The target is a bacterial PadR family transcriptional regulator.

Target sequence: MSAYEQMVKGNTPMLILSLLVEKPMHGYAIAKEIGQRTADLLRFREGTLYPTLHEMEQKGWIVGKWESTDGGRERKVYSITPQGLRELQRQQHAWQRFRNAVEAVMQRKSPPSAEGGVELCTT

Starting antibody Fv, numbered sequentially along each chain: VH: QVQLVQSGAEVKKPGASVKVSCKASGYTFTDSLIHWVRQAPGQGLEWMGWIYAASDITNYTQMFQGRVTMTRDTSISTAYMEVSRLRSDDTAVYYCARQDLRESYSATLDVWGKGTTVTVSS VL: QSALTQPPSASGSPGQSVTISCTGTSSDIGGGSYVSWYQQHPGKAPKLMIYEVSKRPSGVPDRFSGSKSGNTASLTVSGLQAEDEADYYCSSSYSITRLVFGGGTKLTVL

In silico complex, binder last:
């Protein structure tokens, strides 16, 4: 597991949901697309993603539909649900708060202004 | 009582942009997707995409990727759809329509605006 | 253009039943996909008539019914009335990420 995969550990559902907003995808396509979009900084194996996909189905965030291919093979195509869309918003918000907090500690410029994230969430 | 009220008709020249508004009332705006659907004269319905009213998450059909921007302002319960680099074949009635995310996870458009006619003439 | 195929026209006499078909693929209509039907009178916005294959919204008469078999969805209008003359569009979706409309059917009441 790469250092970048460790940095995003626990946020794999957010990545999967983000892709599934765009279109339905099977597990191999999800893994491939994450690799392509991150220039292979994140390279999830299909077998590593399946436990996460199963958990997300159990939570109702995605729904799987078996589709036949040529030769009678079947593969499961996942789609985001309305519950998954609400969860994606929640996780994106939490990620933004976390990112802003980490960047505030790493302060390479003037202290951050009253930008979003940490200060918006301290009511 | 639930309704979507759209902005008035627009006449534009090729190359311009148009921004159509869709104000929601009678329900909790953030519990919905706002879909945009267009209809060219004498033609059928063409789905353009949706915006999630609670956020800036959008989904555009591939044909409109790069030319369409959907936004919203939750403080006034209003969704917006902007088409850039207009062509004469963008002449159509543009509808906004609601999907209530509490009811079903299928794209069911239960409330429609009256439509905004956009005419693009050279 | 449209991934869903509807006949361009249909007709019936008052009191008769008319069925409008909407044919797609196993990914559009078949499997777990949901179908909706919309009615559109000239110059008006579409109105939802049927959702989730066969459900009617409040205020839609029970003479409108929907069904699905294989890759074909059907809208049946029984007890045909003059006000039923309109364009009818099917749509399909698989969850919320894709919405596709049929090409539309002009229903004429003779």

Every structure and effect described here is computed, and none has been measured.

The first step combines heavy-chain Y52S + light-chain R98H, and the pair is predicted to fall far short of the starting design. Heavy-chain Tyr52, in CDR-H2, rests against Leu85 and Gln89 on a target helix, while light-chain Arg98, in CDR-L3, has no consistent contact. The variant cannot be placed reliably on the target. Serine is probably too small to cover the leucine as a ring does, although the arginine change may also contribute.

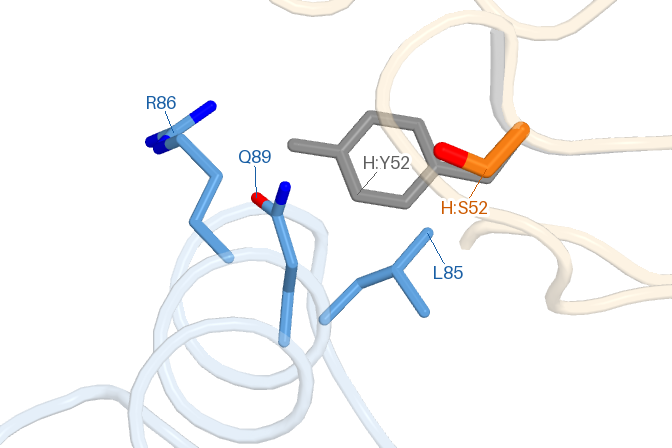
Heavy-chain Y52S laid onto the earlier design's pose near target Leu85, Arg86 and Gln89, with the old side chain gray, the new one orange and target residues blue. Only one of the repeated predictions is pictured each time, with dashes for its possible hydrogen bonds; only those that persist from model to model count as bonds in the text.

With heavy-chain S55R + light-chain Y94D, predicted binding is greatly weakened relative to the starting design. Light-chain Tyr94, in CDR-L3, lies against target Lys65 and Ser79 and hydrogen-bonds to the Lys65 backbone. Heavy-chain Ser55 only grazes target Gln89. Again no dependable pose emerges. A short, charged aspartate seems a poor substitute for a ring lying across the target's strands, but its effect cannot be separated from that of the new arginine.

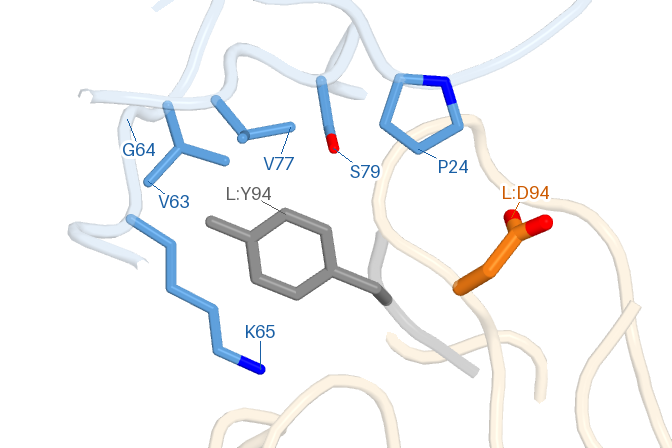
Light-chain Y94D laid onto the earlier design's pose near target Pro24, Lys65, Val77 and Ser79.

The heavy-chain A54S + light-chain T97F mutant is expected to bind less avidly than the starting design. Heavy-chain Ala54 hydrogen-bonds to target Gln89 through its backbone, and serine also bonds to that residue. Light-chain Thr97 touches target Val21, whereas phenylalanine meets Ile80. Heavy-chain Trp50 loses target Leu85, heavy-chain Asn59 loses its bond to the Val21 backbone, and light-chain Ser26 loses its bond to Lys65. The bulky ring may be nudging the neighboring loops out of position.

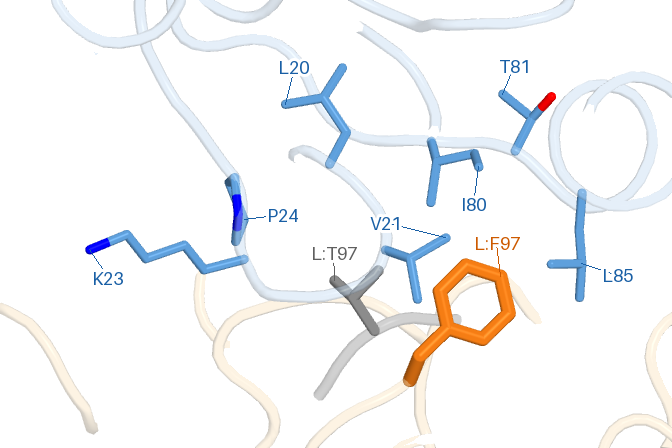
Light-chain T97F with target Val21, Pro24, Ile80 and Leu85.

Light-chain G30R + I96L makes for an essentially unchanged binder in the prediction. Leu96 keeps isoleucine's contacts with target Ile80, Pro82 and Leu85 and adds Thr81, so this nonpolar patch appears to accept either shape. In CDR-L1, Arg30 gives up glycine's backbone hydrogen bond to target Lys65, and the bond from Ser26 goes too, with little net consequence. The starting design is kept.

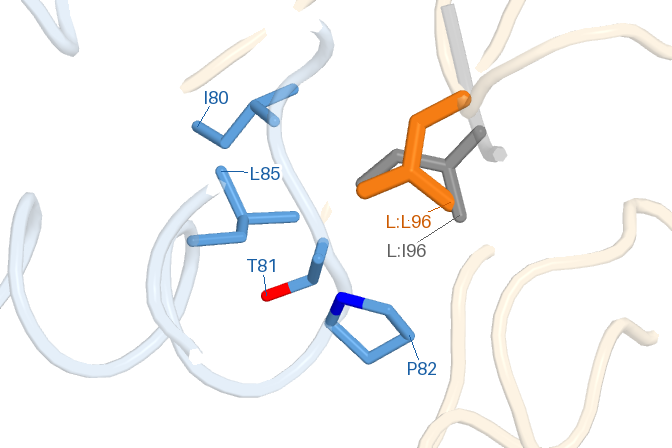
Light-chain I96L with target Ile80, Thr81, Pro82 and Leu85.

The heavy-chain L33I + Y52F variant is predicted to bind about as strongly as the starting design, which stays in place. Ile33, in CDR-H1, settles against target Leu85, which leucine only brushed. Phe52 retains Leu85 and trades Gln89 for Arg86. Together with the serine result, this suggests that the ring at heavy-chain 52 matters more than its hydroxyl.

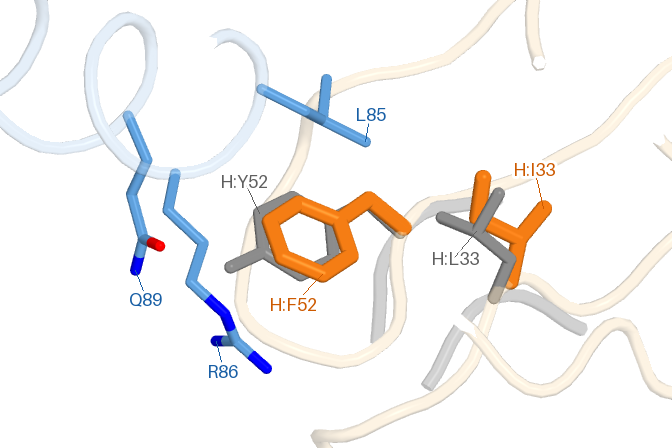
Heavy-chain Y52F + L33I with target Leu85, Arg86 and Gln89.

Heavy-chain Q99N + Y105E is predicted to outperform the starting design and becomes the best design so far. Both positions are in CDR-H3. Neither residue at 99 holds a contact, and Glu105 only skims target Pro82 where tyrosine leaned on Thr81. The gains appear elsewhere: light-chain Tyr94 now reaches target Pro24 and Val77 and hydrogen-bonds to the Val77 backbone. The Fv may be seating differently, but the mutated residues' own contacts do not explain the improvement.

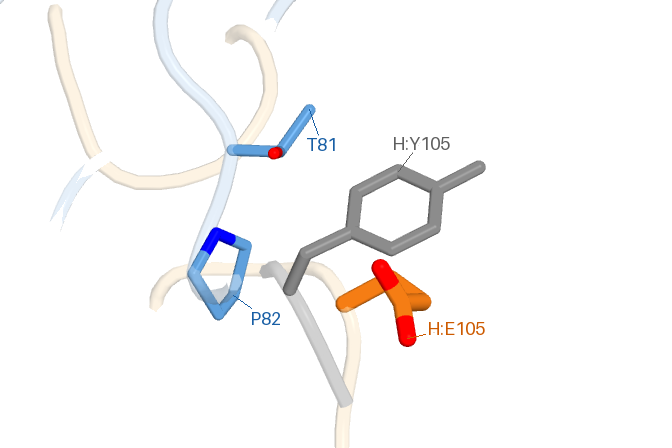
Heavy-chain Y105E with target Thr81 and Pro82.

For heavy-chain L101Y + light-chain S27A, computed binding is weakened relative to the best design so far. Heavy-chain Tyr101 sits on target Pro82 as leucine did, and light-chain Ala27 loses serine's faint contact with target Glu67. The heavy chain gains some packing, but light-chain Tyr94 loses its hydrogen bonds to target Lys65, Val77 and Ser79. The larger residue at 101 might tilt the Fv away from the strands.

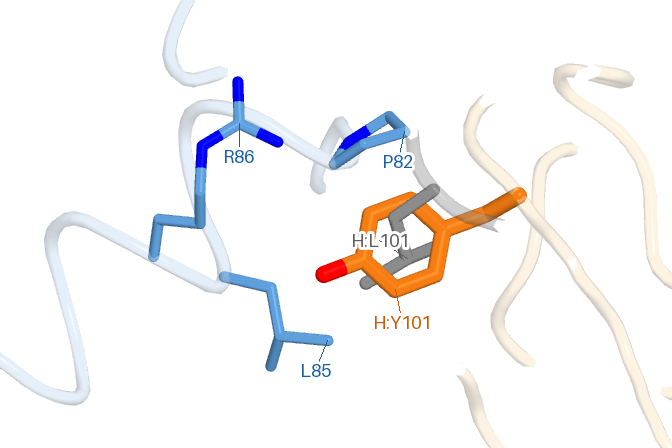
Heavy-chain L101Y with target Pro82, Leu85 and Arg86.

The light-chain S95A + T97Q mutant should, by prediction, bind less avidly than the best design so far. Ser95 hydrogen-bonds to the target Ile80 backbone, and Thr97 by now bonds to Ser79. Alanine has no hydroxyl to offer, while the longer glutamine reaches the target Leu20 backbone and touches Lys23, Pro24 and Ile80. Light-chain Tyr94 swaps its bonds to target Lys65, Val77 and Ser79 for one to Glu67. The small hydroxyl residues plausibly hold CDR-L3 in register with the strand.

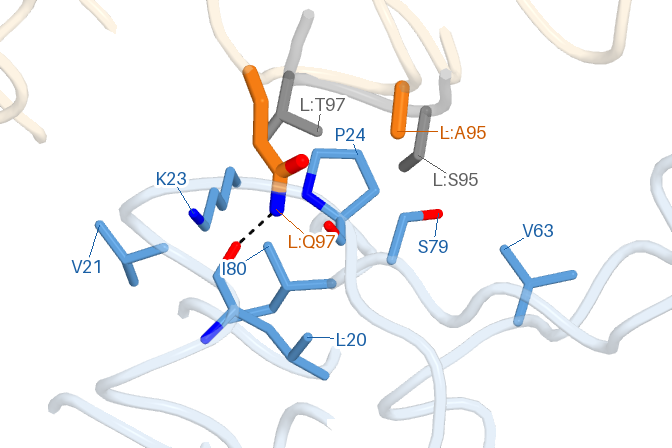
Light-chain T97Q + S95A with target Leu20, Pro24, Ser79 and Ile80.

Light-chain Y94R + T97K makes for a much worse predicted binder than the best design so far. Tyr94 spreads over target Pro24, Lys65, Val77, Tyr78 and Ser79, and Thr97 bonds to Ser79. With both replaced, no trustworthy pose is found. Long, positive side chains are probably ill suited to a close-fitting surface bordered by target Lys23 and Lys65.

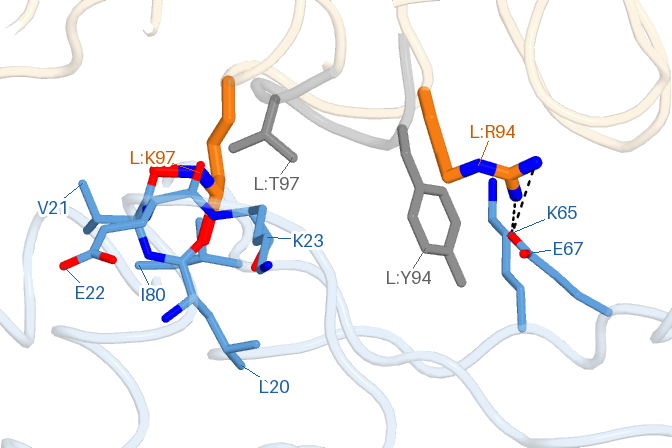
Light-chain Y94R + T97K with target Val21, Lys23, Lys65 and Glu67.

The light-chain G32H + Y94F variant is predicted to bind more strongly than the best design so far, and both mutations are carried forward. His32, in CDR-L1, rests on target Lys65, which glycine scarcely reached. Phe94 gives up the hydrogen bonds to the target Lys65 and Val77 backbones, but keeps tyrosine's packing and its own backbone bond to Ser79, and adds Val63 and Gly64. Without a hydroxyl to accommodate, the ring may lie more snugly on the strands.

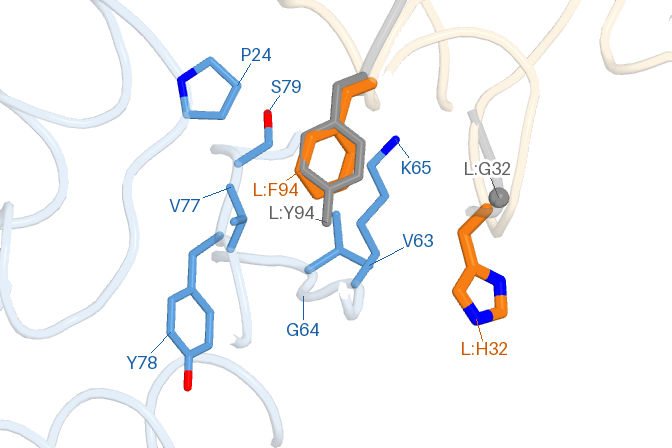
Light-chain Y94F + G32H with target Pro24, Val63, Gly64, Lys65, Val77 and Ser79.

Heavy-chain N99Q + light-chain F94L is computed to underperform the best design so far. Heavy-chain 99, back to glutamine, still makes no lasting contact. Light-chain Leu94 retains only target Pro24 from phenylalanine's broad footprint and loses the backbone bond to Ser79. Hydrophobicity alone seems insufficient here, with a flat ring needed to span the site, though the reversion at 99 could share the cost.

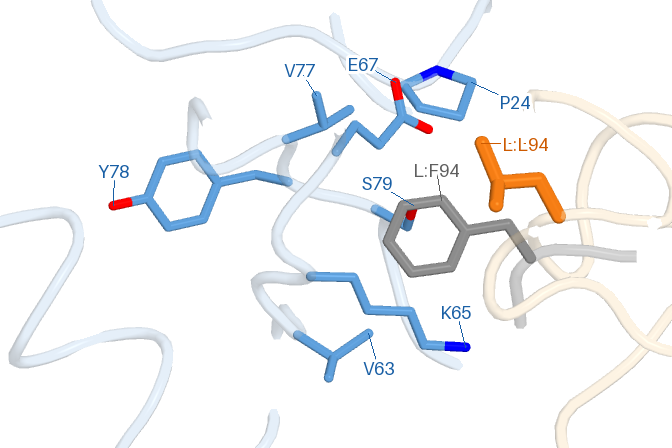
Light-chain F94L with target Pro24, Val63, Lys65, Val77 and Ser79.

With heavy-chain E105P + light-chain H32G, predicted binding is about unchanged relative to the best design so far, which is retained. Heavy-chain Pro105 skims target Pro82 as glutamate did, so a negative charge there looks unnecessary. Light-chain Gly32 gives up histidine's packing against target Lys65 at no evident net cost. This points to Phe94 as the likelier source of the gain from G32H + Y94F.

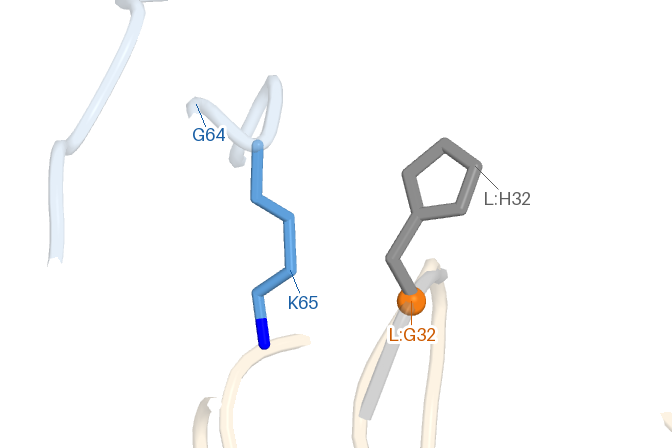
Light-chain H32G with target Gly64 and Lys65.

The heavy-chain I57Y + light-chain L99A mutant is expected to bind more avidly than the best design so far and takes its place. Heavy-chain Ile57, in CDR-H2, touches target Val21, Leu85, Leu88 and Gln89. Tyrosine leaves the first two, lies along Leu88, Gln89 and Gln92, and hydrogen-bonds to Gln92 and the Gln89 backbone. A ring with a polar tip suits this mix of leucine and glutamines. Neither residue at light-chain 99 engages the target, so tyrosine is the likelier cause, although it is not tested alone.

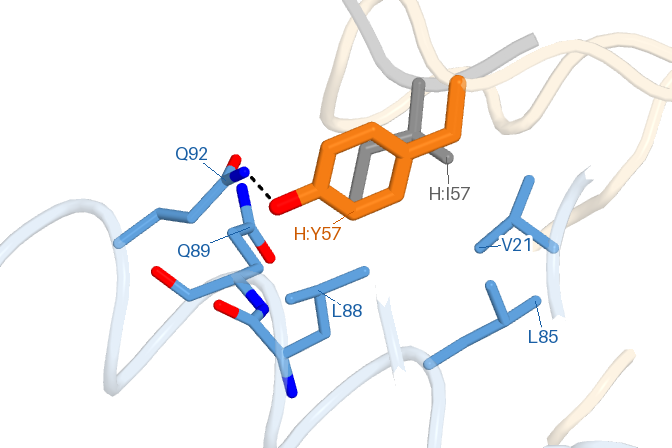
Heavy-chain I57Y with target Leu85, Leu88, Gln89 and Gln92.

Heavy-chain T58W + light-chain F94D makes for a far worse predicted binder than the best design so far. Heavy-chain Trp58, like threonine, only brushes target Val21. Light-chain Asp94 forms a salt bridge with target Lys65, but sits near the like-charged Glu67 and forfeits the ring's packing. Heavy-chain Ala54 and Tyr57 also lose their hydrogen bonds to target Gln89. The ion pair apparently cannot replace the aromatic surface, consistent with the earlier aspartate variant.

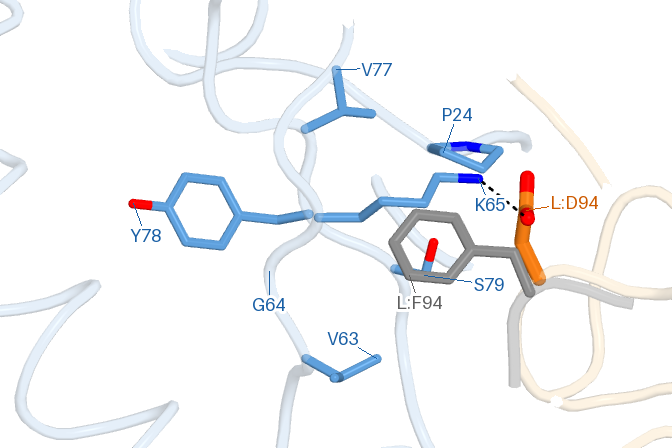
Light-chain F94D with target Pro24, Val63, Lys65, Val77 and Ser79.

The best design overall carries heavy-chain I57Y + Q99N + Y105E and light-chain G32H + Y94F + L99A. It is predicted to bind far better than the start, with a confidently modelled interface.

Final sequence: VH: QVQLVQSGAEVKKPGASVKVSCKASGYTFTDSLIHWVRQAPGQGLEWMGWIYAASDYTNYTQMFQGRVTMTRDTSISTAYMEVSRLRSDDTAVYYCARNDLRESESATLDVWGKGTTVTVSS VL: QSALTQPPSASGSPGQSVTISCTGTSSDIGGHSYVSWYQQHPGKAPKLMIYEVSKRPSGVPDRFSGSKSGNTASLTVSGLQAEDEADYYCSSSFSITRAVFGGGTKLTVL

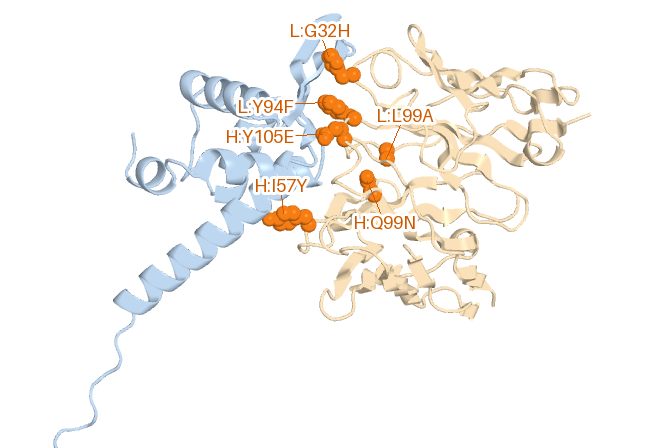
The whole final complex, with the target pale blue, the binder pale orange and the side chains that differ from the start as orange spheres.

The predictions favor a binder that holds two neighboring surfaces of this target. On the strands around target Val63 to Lys65 and Val77 to Ser79, next to Pro24, they favor an aromatic ring at light-chain 94, preferably phenylalanine. Beside it, light-chain Ser95 and Thr97 supply small hydroxyl side chains for the target Ile80 backbone and Ser79, and isoleucine or leucine at light-chain 96 covers Ile80, Pro82 and Leu85. Light-chain Arg98 pairs with target Glu67 in the final model, though it also lies near Lys65.

On the target helix, the predictions favor heavy-chain Trp50 and an aromatic residue at heavy-chain 52 over Leu85, with heavy-chain Tyr57 along Leu88, Gln89 and Gln92. Heavy-chain Ala54 and Asn59 add hydrogen bonds to target Gln89 and the Val21 and Glu22 backbone, while heavy-chain Leu101 covers Pro82.

Every mutation here is tested in a pair, so the cautions are inferences. The predictions argue against charged or non-aromatic residues at light-chain 94, longer or bulkier ones at light-chain 97, loss of the hydroxyl at light-chain 95, a small residue at heavy-chain 52 and tyrosine at heavy-chain 101.